Mutations in a minibinder against FliW

FliW is a flagellar assembly factor, here from Halothermothrix orenii. Its binding site is a largely hydrophobic surface of strands, loops and short helices, rich in aromatic side chains and bordered by charged ones.

Target sequence: MGGSREVNMKLNTELYGELEFNTEDIIIFKTGLLGLPKYKKYLLLSCWDKSLPFYTLYSTEENDFYFILIKADEFFTDYKIKLTSADKKALNYSEGDIVQVFNIVNFADDIEDITVNLKGPLVINLSGNIGKQVVLDSDKYDLKYPLFKKFSQALK

Starting binder, 63 residues: MKKIKKLFEKLLGGDNSKFKGKKKVKFTEEEKEIIRYIAAPLYENSEDGNSESVEVLLKLLKQ

Here is the predicted structure of the unmutated complex.
């Protein structure tokens, strides 16, 4: 007879209702996100249908404080990043760890004006639940890159 | 605009009862147009449109 998982914590959200989670679910950004050093503990959540391409990074430290994320490599074939040795140390990276890259979506009134931050990706080591916002040092990466463009005739 | 934000809230989580009860989510025609804009770049970046994200988004357009 195996043991059952015990839920230790609860978070009330407008977006997901009451979330129950364990300490092991928390992703730690040791230095926070840029400009937000006080908020270090987050949950990474998918859409209600896990096949939908959006995520949230939801603070456990302030009610309804969250970011909407995508994985830019699903939207842009050429988006690939390299982590420095310092980045890997900060993420406590070991070979075989599952590391994923996420990008913050900046909302706007019109869909074609919605942008994504390609220059400051959030890199998360899911094997250790440690995250870091990395600032890429190439001029090729925009802070506000258009996410959606007019493709009305591309769908069948 | 509020319409775009409302659509994303529907996609992300919506009413929490939808996670527990599997209720059908309805989208307005304006919301479906936004869904089309979302699906297009994912379709273009996938191999021959073979993407779970694209399949789900296209299904939402047909409801």
């Amino acid at each position: 007879m195996g043991g059952s998982r015990e839920v230790n914590m609860k978070l009330n959200t407008e977006l997901y209702g009451e979330l129950e989670f364990n300490t092991e679910d928390i992703i730690i950004f040791k230095t926070g996100l840029l400009g937000l050093p006080k908020y270090k503990k987050y949950l990474l959540l998918s859409c209600w249908d896990k096949s939908l391409p959006f995520y949230t990074l939801y603070s456990t430290e302030e009610n309804d404080f969250y970011f909407i994320l995508i994985k830019a490599d699903e939207f842009f074939t050429d988006y690939k990043i390299k982590l420095t040795s310092a980045d890997k140390k900060a993420l406590n990276y070991s070979e075989g760890d599952i590391v994923q890259v996420f990008n913050i979506v900046n909302f706007a009134d019109d869909i074609e004006d919605i942008t994504v931050n390609l220059k400051g990706p959030l890199v998360i080591n899911l094997s250790g639940n440690i995250g870091k916002q990395v600032v890429l040092d190439s001029d090729k990466y925009d802070l506000k890159y258009p996410l959606f463009k007019k493709f009305s005739q591309a769908l069948k | 605009m509020k319409k775009i934000k409302k659509l994303f809230e529907k996609l992300l989580g919506g009413d929490n009862s939808k996670f527990k009860g599997k209720k059908k989510v309805k989208f307005t025609e304006e919301e479906k147009e936004i869904i089309r804009y979302i699906a297009a770049p994912l379709y273009e970046n996938s191999e021959d449109g073979n993407s779970e994200s694209v399949e789900v988004l296209l299904k939402l357009l047909k409801q």

All structures and changes in binding described here are a computer model's estimates, and none is a measurement. Each variant is built on and compared with the incumbent, the best design up to that point. Mutations are always in the binder.

The first variant is L12M/N45L. Binder L12, in helix 1, lies against target L15, F54, Y55, T56 and I68, while N45, in helix 3, hydrogen bonds to target T77 and the nearby backbone. The result is a large predicted loss, with no reliable bound structure. Leucine cannot make asparagine's side-chain hydrogen bonds, and methionine may fit the hydrophobic patch less well; either could be responsible.

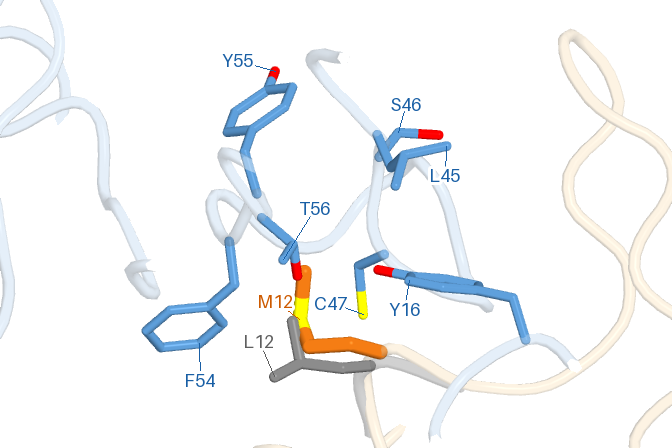
L12M near target C47, F54, Y55 and T56, with the old side chain gray, the new one orange and target residues blue. Here and below, any dashes link polar atoms that lie close in one sampled model; the discussion ignores those that don't recur across predictions.

K5Y/Y43H changes a helix 1 lysine that grazes target F107 and a helix 3 tyrosine with no lasting contact. This variant is expected to be a weaker binder. Its placement is uncertain, and the sparse original contacts do not explain the loss.

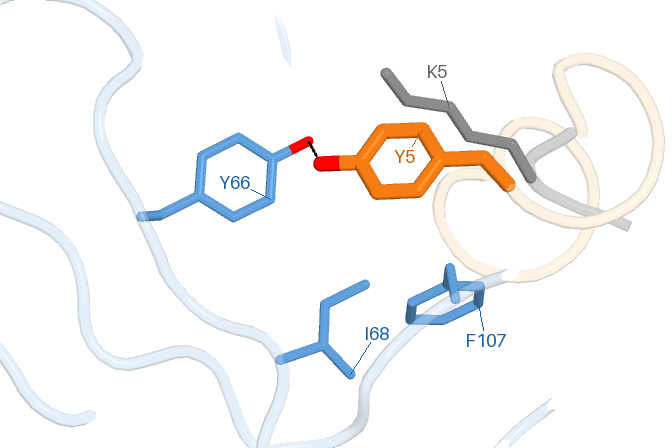
K5Y beside target Y66, I68 and F107.

In G13R/L42V, the glycine lies at the edge of target L15, Y16 and W48, and the helix 3 leucine rests on target P53, E74 and F75. Predicted binding falls sharply, and no dependable pose emerges. Arginine may crowd a nonpolar spot, or valine may fall short of the surface that leucine reaches.

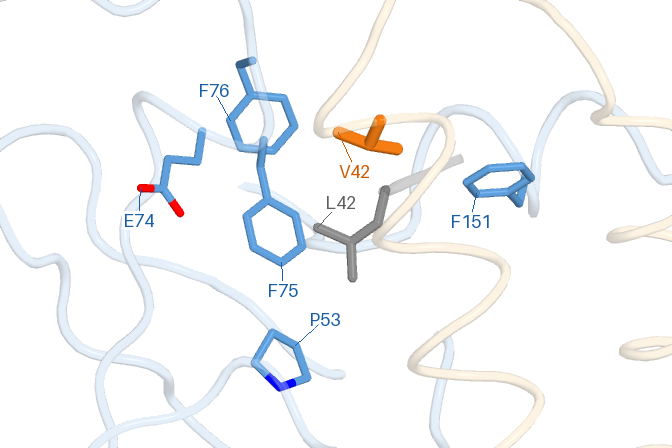
L42V with target P53, E74 and F75.

G13V/P41I alters the same glycine and a helix 3 proline that meets target F75, F148 and F151. The pair gives a predicted gain and becomes the incumbent. V13 now sits against target L15 and Y16, and I41 keeps F75. Elsewhere, binder K5 settles against target I68 and F107, and binder E9 hydrogen bonds to target Y66. Valine plausibly fills space that glycine left empty, and removing proline may steady the helix, but their contributions cannot be separated.

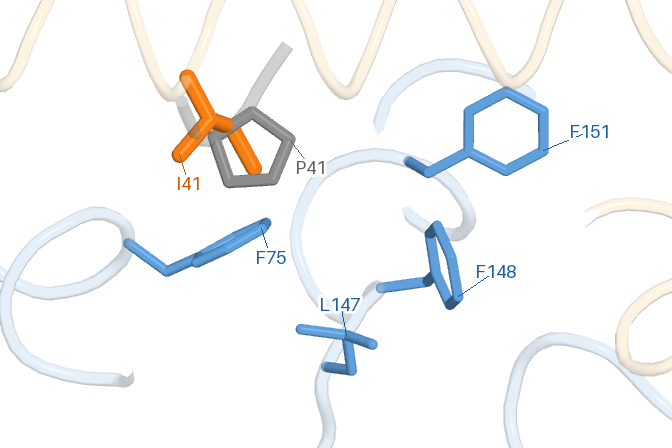
P41I among target F75, L147, F148 and F151.

L12D/V13A/E33Y replaces the leucine lying on target C47, F54, Y55 and I68, the valine on target L15 and Y16, and a glutamate that brushes target F151. It is expected to be a much weaker binder, and the model cannot place it with confidence. Burying aspartate's charge in a hydrophobic patch is a likely cost, and alanine offers less surface than valine.

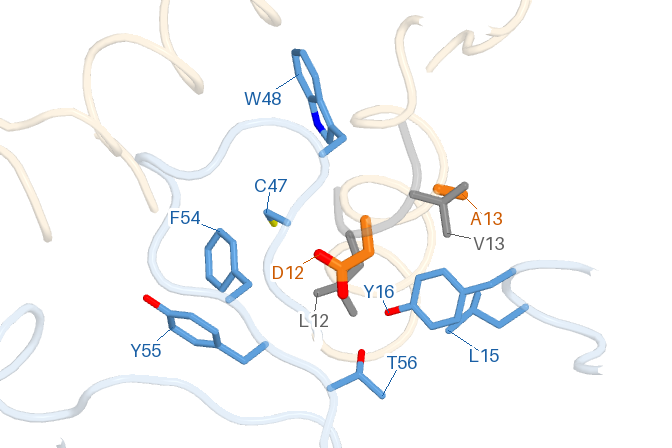
L12D and V13A near target L15, Y16, F54 and Y55, with the variant laid onto the earlier design's pose.

In K2S/E33I/Y37I, K2 and E33 only skim target D109 and F151, respectively. Binder Y37, in helix 3, contacts target F148, K150 and F151 and hydrogen bonds to the K150 backbone. A predicted loss follows. I37 retains both phenylalanines but lacks the hydrogen bond, S2 and I33 add little, and binder I41 loses target F75. The cost may come from this looser seating of helix 3.

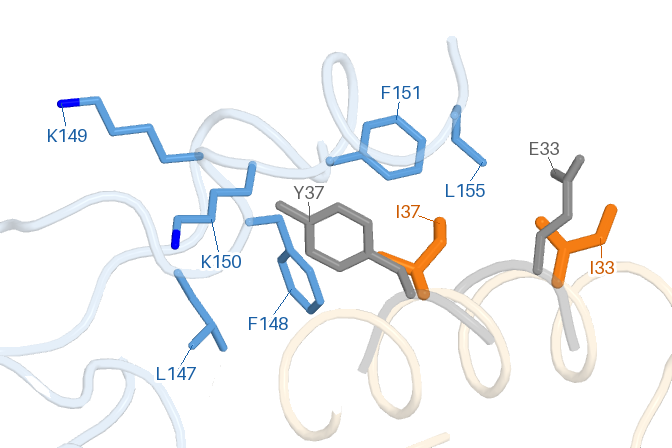
Y37I and E33I near target F148, K150 and F151.

F8V/L12N/V56L involves three hydrophobic contacts. Binder F8, in helix 1, lies among target F54, I68, F107 and F148, with L12 on the adjoining patch, and V56, in helix 4, meets target W48, D49 and L52. The predicted loss is large and the pose unresolved. Losing the ring and making position 12 polar would both be expected to erode the hydrophobic center of the interface.

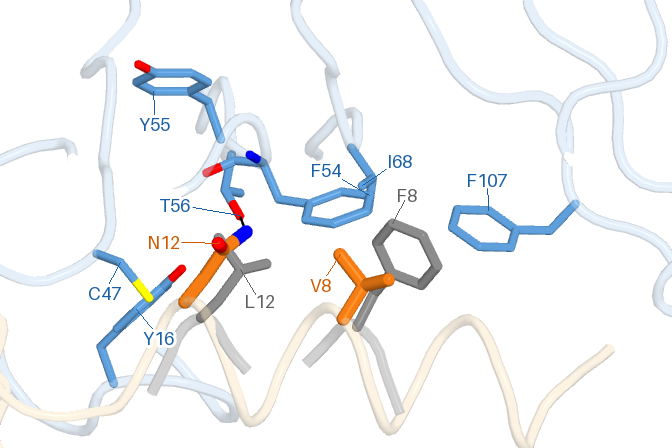
L12N and F8V with target F54, Y55, I68 and F107.

L11I/G14M/N16E lies around the end of helix 1. Binder L11 contacts target F54 and hydrogen bonds through its backbone to target W48, while G14 and N16 lightly touch target W48 and Y16, respectively. This variant is expected to be a stronger binder and takes over as the incumbent. M14 leans on W48, whereas I11 and E16 make only glancing contacts. Farther away, binder N45 gains contact with target F76 and a hydrogen bond to the T77 backbone. Covering the tryptophan may help, though no single mutation can be credited.

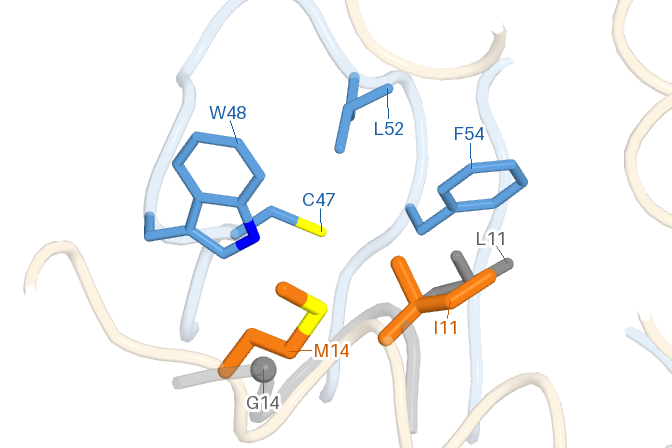
L11I and G14M near target C47, W48, L52 and F54.

In F19Y/E44H/V56N, binder F19 of helix 2 rests on target W48, E44 has no steady partner, and V56 touches target W48, D49 and L52. The model predicts a large loss. Neither Y19 nor H44 holds a contact, and N56 hydrogen bonds to D49 but leaves W48 and L52. The new polar bond apparently does not repay the lost hydrophobic contact.

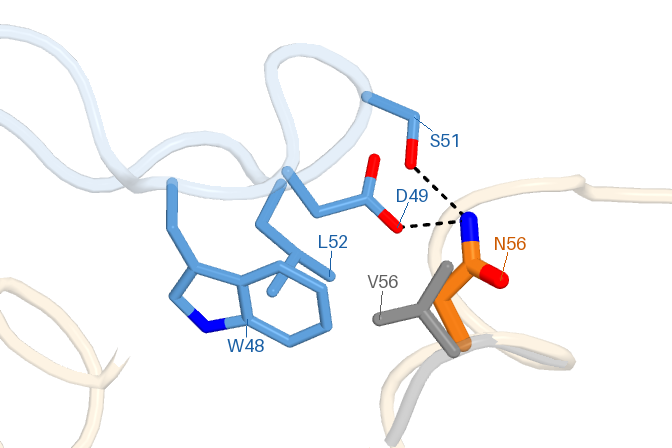
V56N beside target W48, D49, S51 and L52.

F8M/I34E changes the ring lodged among target F54, I68, F107 and F148, together with a helix 3 isoleucine touching target I111 and F148. Much weaker binding is expected, and no trustworthy complex is found. Methionine lacks phenylalanine's flat, rigid face, and glutamate would bring charge to a nonpolar surface.

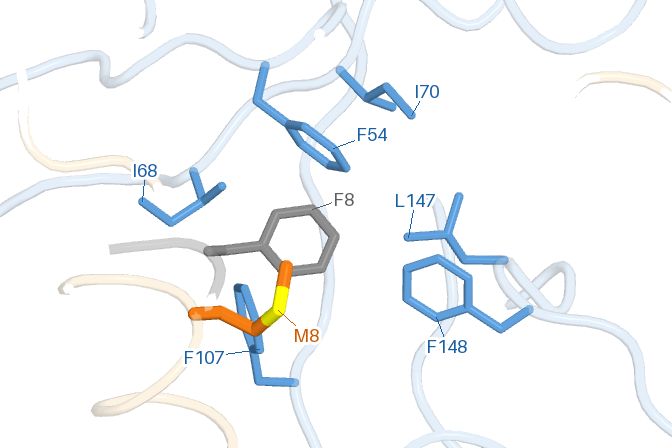
F8M among target F54, I68, F107 and F148.

F8L/V13Y/V56Y replaces that ring, the valine against target L15 and Y16, and the valine against the target's W48 loop. This is a large predicted loss, again without a settled pose. Leucine may underfill the aromatic pocket, while the tyrosines may be too bulky for spaces that accommodate valine.

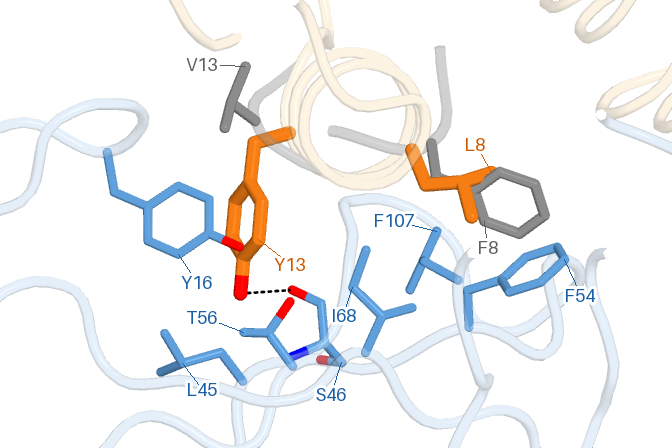
V13Y and F8L near target Y16, F54, I68 and F107.

In I4W/L42Y/E52Y, binder I4 touches target I114, binder L42 meets target P53, E74 and F75, and binder E52 meets target S51. The variant is expected to be a far weaker binder. Yet each new side chain forms a hydrogen bond: W4 to the target D109 backbone, Y42 to target E74 and Y52 to target D49. Meanwhile, binder N45 loses contact with target F75 and F76, suggesting that the larger rings disturb the fit nearby.

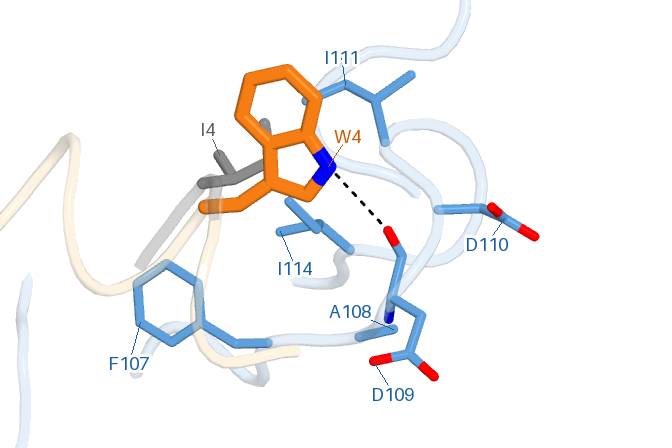
I4W beside target F107, D109, I111 and I114.

K18E reverses the charge of a helix 2 residue that has no persistent contact with the target. It yields a predicted gain and is carried forward as the incumbent. E18 also stays clear of the target, but neighboring F19 gains target D49 and L52, and binder I41 gains target F148. Binder M14 and I34 lose contacts. The benefit belongs to this mutation and seems indirect, perhaps arising from a better charge balance in a lysine-rich stretch of the binder.

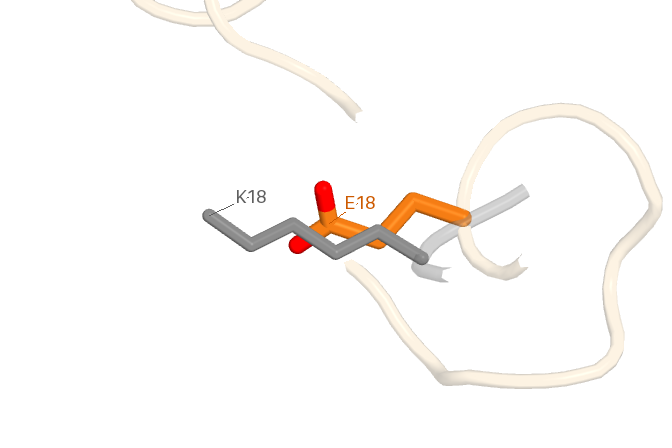
K18E, with no target residue near enough to be drawn.

I34M/Y37I/E44V lies wholly in helix 3. Binder I34 grazes target I111 and F148, Y37 rests on target F151 and L155, and E44 now forms a salt bridge with target K150. The outcome is a large predicted loss. The binder shifts, M34 and I37 have no stable contacts, and V44 only brushes F151. Together the mutations seem to loosen this helix's hold on the target's C-terminal region.

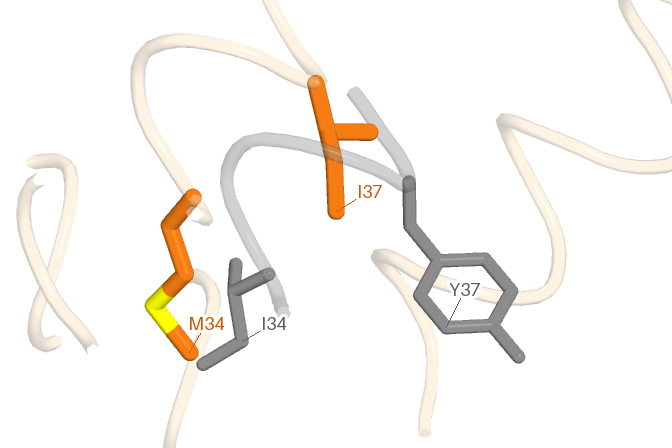
Y37I and I34M, with the old binder laid onto the new pose and no target residue near enough to be drawn.

Y37W enlarges the ring that contacts target F151 and L155. Predicted binding is essentially unchanged, so the incumbent stays. Tryptophan keeps both partners and also reaches target I111 and F148. There appears to be room here, but extra contact does not by itself bring an advantage.

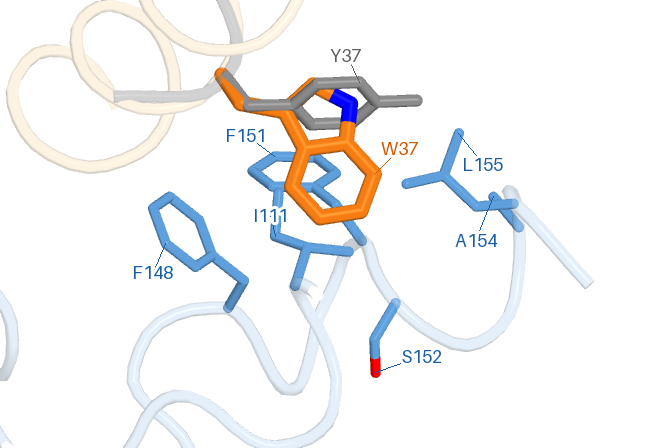
W37 of the Y37W variant among target I111, F148, F151 and L155.

I4L/V56W alters a helix 1 isoleucine lying on target F107, I111 and I114, and the valine on target D49 and L52. A much weaker binder is expected. L4 loses F107, and W56 hydrogen bonds to D49 but gives up L52. As with asparagine at position 56, a polar bond seems a poor exchange for the leucine contact, although the altered shape at position 4 may contribute.

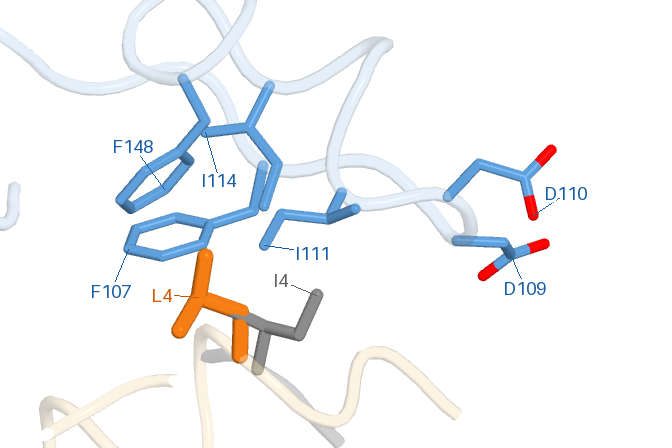
I4L near target F107, I111 and I114.

Y37I/E44K/V56I changes the tyrosine on target F151 and L155, the glutamate paired with target K150, and the valine on target D49 and L52. No appreciable gain or loss is predicted, and the incumbent is retained. I37 contacts target F148 and F151, K44 has no partner, and I56 preserves both of valine's contacts. The tyrosine and the salt bridge thus appear dispensable here, so the earlier losses involving Y37I probably depend on the accompanying mutations.

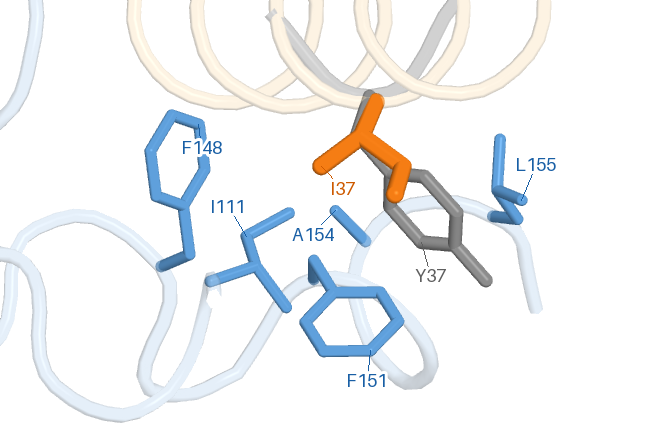
Y37I near target I111, F148, F151 and L155.

In I4V/L12Y, the isoleucine contacts target F107, I111 and I114, and the leucine contacts target C47, F54, Y55, T56 and I68. The predicted loss is severe, with no credible pose. Valine shortens one hydrophobic contact, and tyrosine may overfill the other. Together with the methionine, aspartate and asparagine variants, this suggests a patch closely matched to leucine.

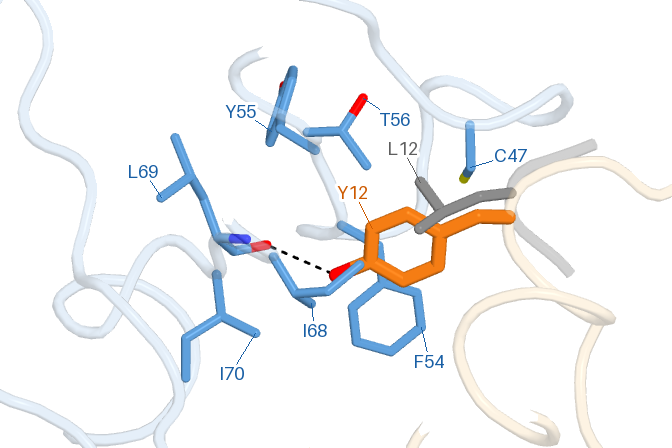
L12Y against target C47, F54, Y55, T56 and I68.

E16F/V56E replaces a helix 2 glutamate lying against target W48 and the valine touching target D49 and L52. It is expected to be a far weaker binder. F16 turns to target Y16 and L19, binder F19 loses target W48 and D49, and E56 keeps only D49. Placing one carboxylate beside another while giving up L52 is a likely penalty.

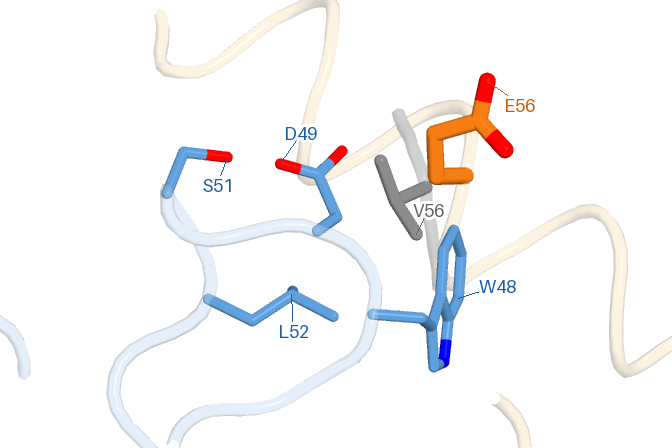
V56E beside target W48, D49, S51 and L52.

The best design overall carries L11I/G13V/G14M/N16E/K18E/P41I. It shows a large predicted gain over the start, and its interface is modelled with confidence.

Final binder: MKKIKKLFEKILVMDESEFKGKKKVKFTEEEKEIIRYIAAILYENSEDGNSESVEVLLKLLKQ

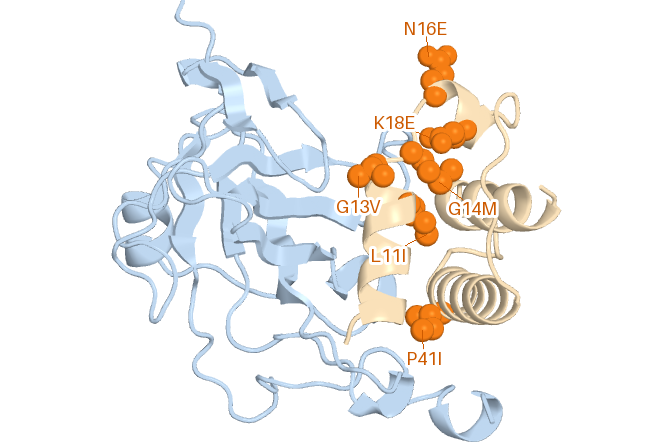
The final complex, with the target pale blue, the binder pale orange and side chains that differ from the start as orange spheres.

The predictions favor a binder whose first helix fits the target's hydrophobic surface closely: isoleucine at position 4 against F107, I111 and I114, phenylalanine at 8 against F54, I68 and F107, leucine at 12 against the patch around Y55, and valine at 13 against L15 and Y16. In helix 3, they favor aliphatic residues at 38, 41 and 42 around target F75, and asparagine at 45 to hydrogen bond to the backbone near target T77. The target loop from W48 to L52 is best met by phenylalanine at binder position 19 and valine or isoleucine at 56. Binder position 37 can accommodate tyrosine, tryptophan or, in some settings, isoleucine, and glutamate is preferred to lysine at 18, away from the interface.

The predictions disfavor polar or charged residues at the hydrophobic positions, loss of the ring at 8, bulky rings in place of close-fitting aliphatic side chains, and hydrogen bonds gained at the expense of nonpolar contact. Because most mutations appear only in combination, these preferences are largely inferences from recurring patterns.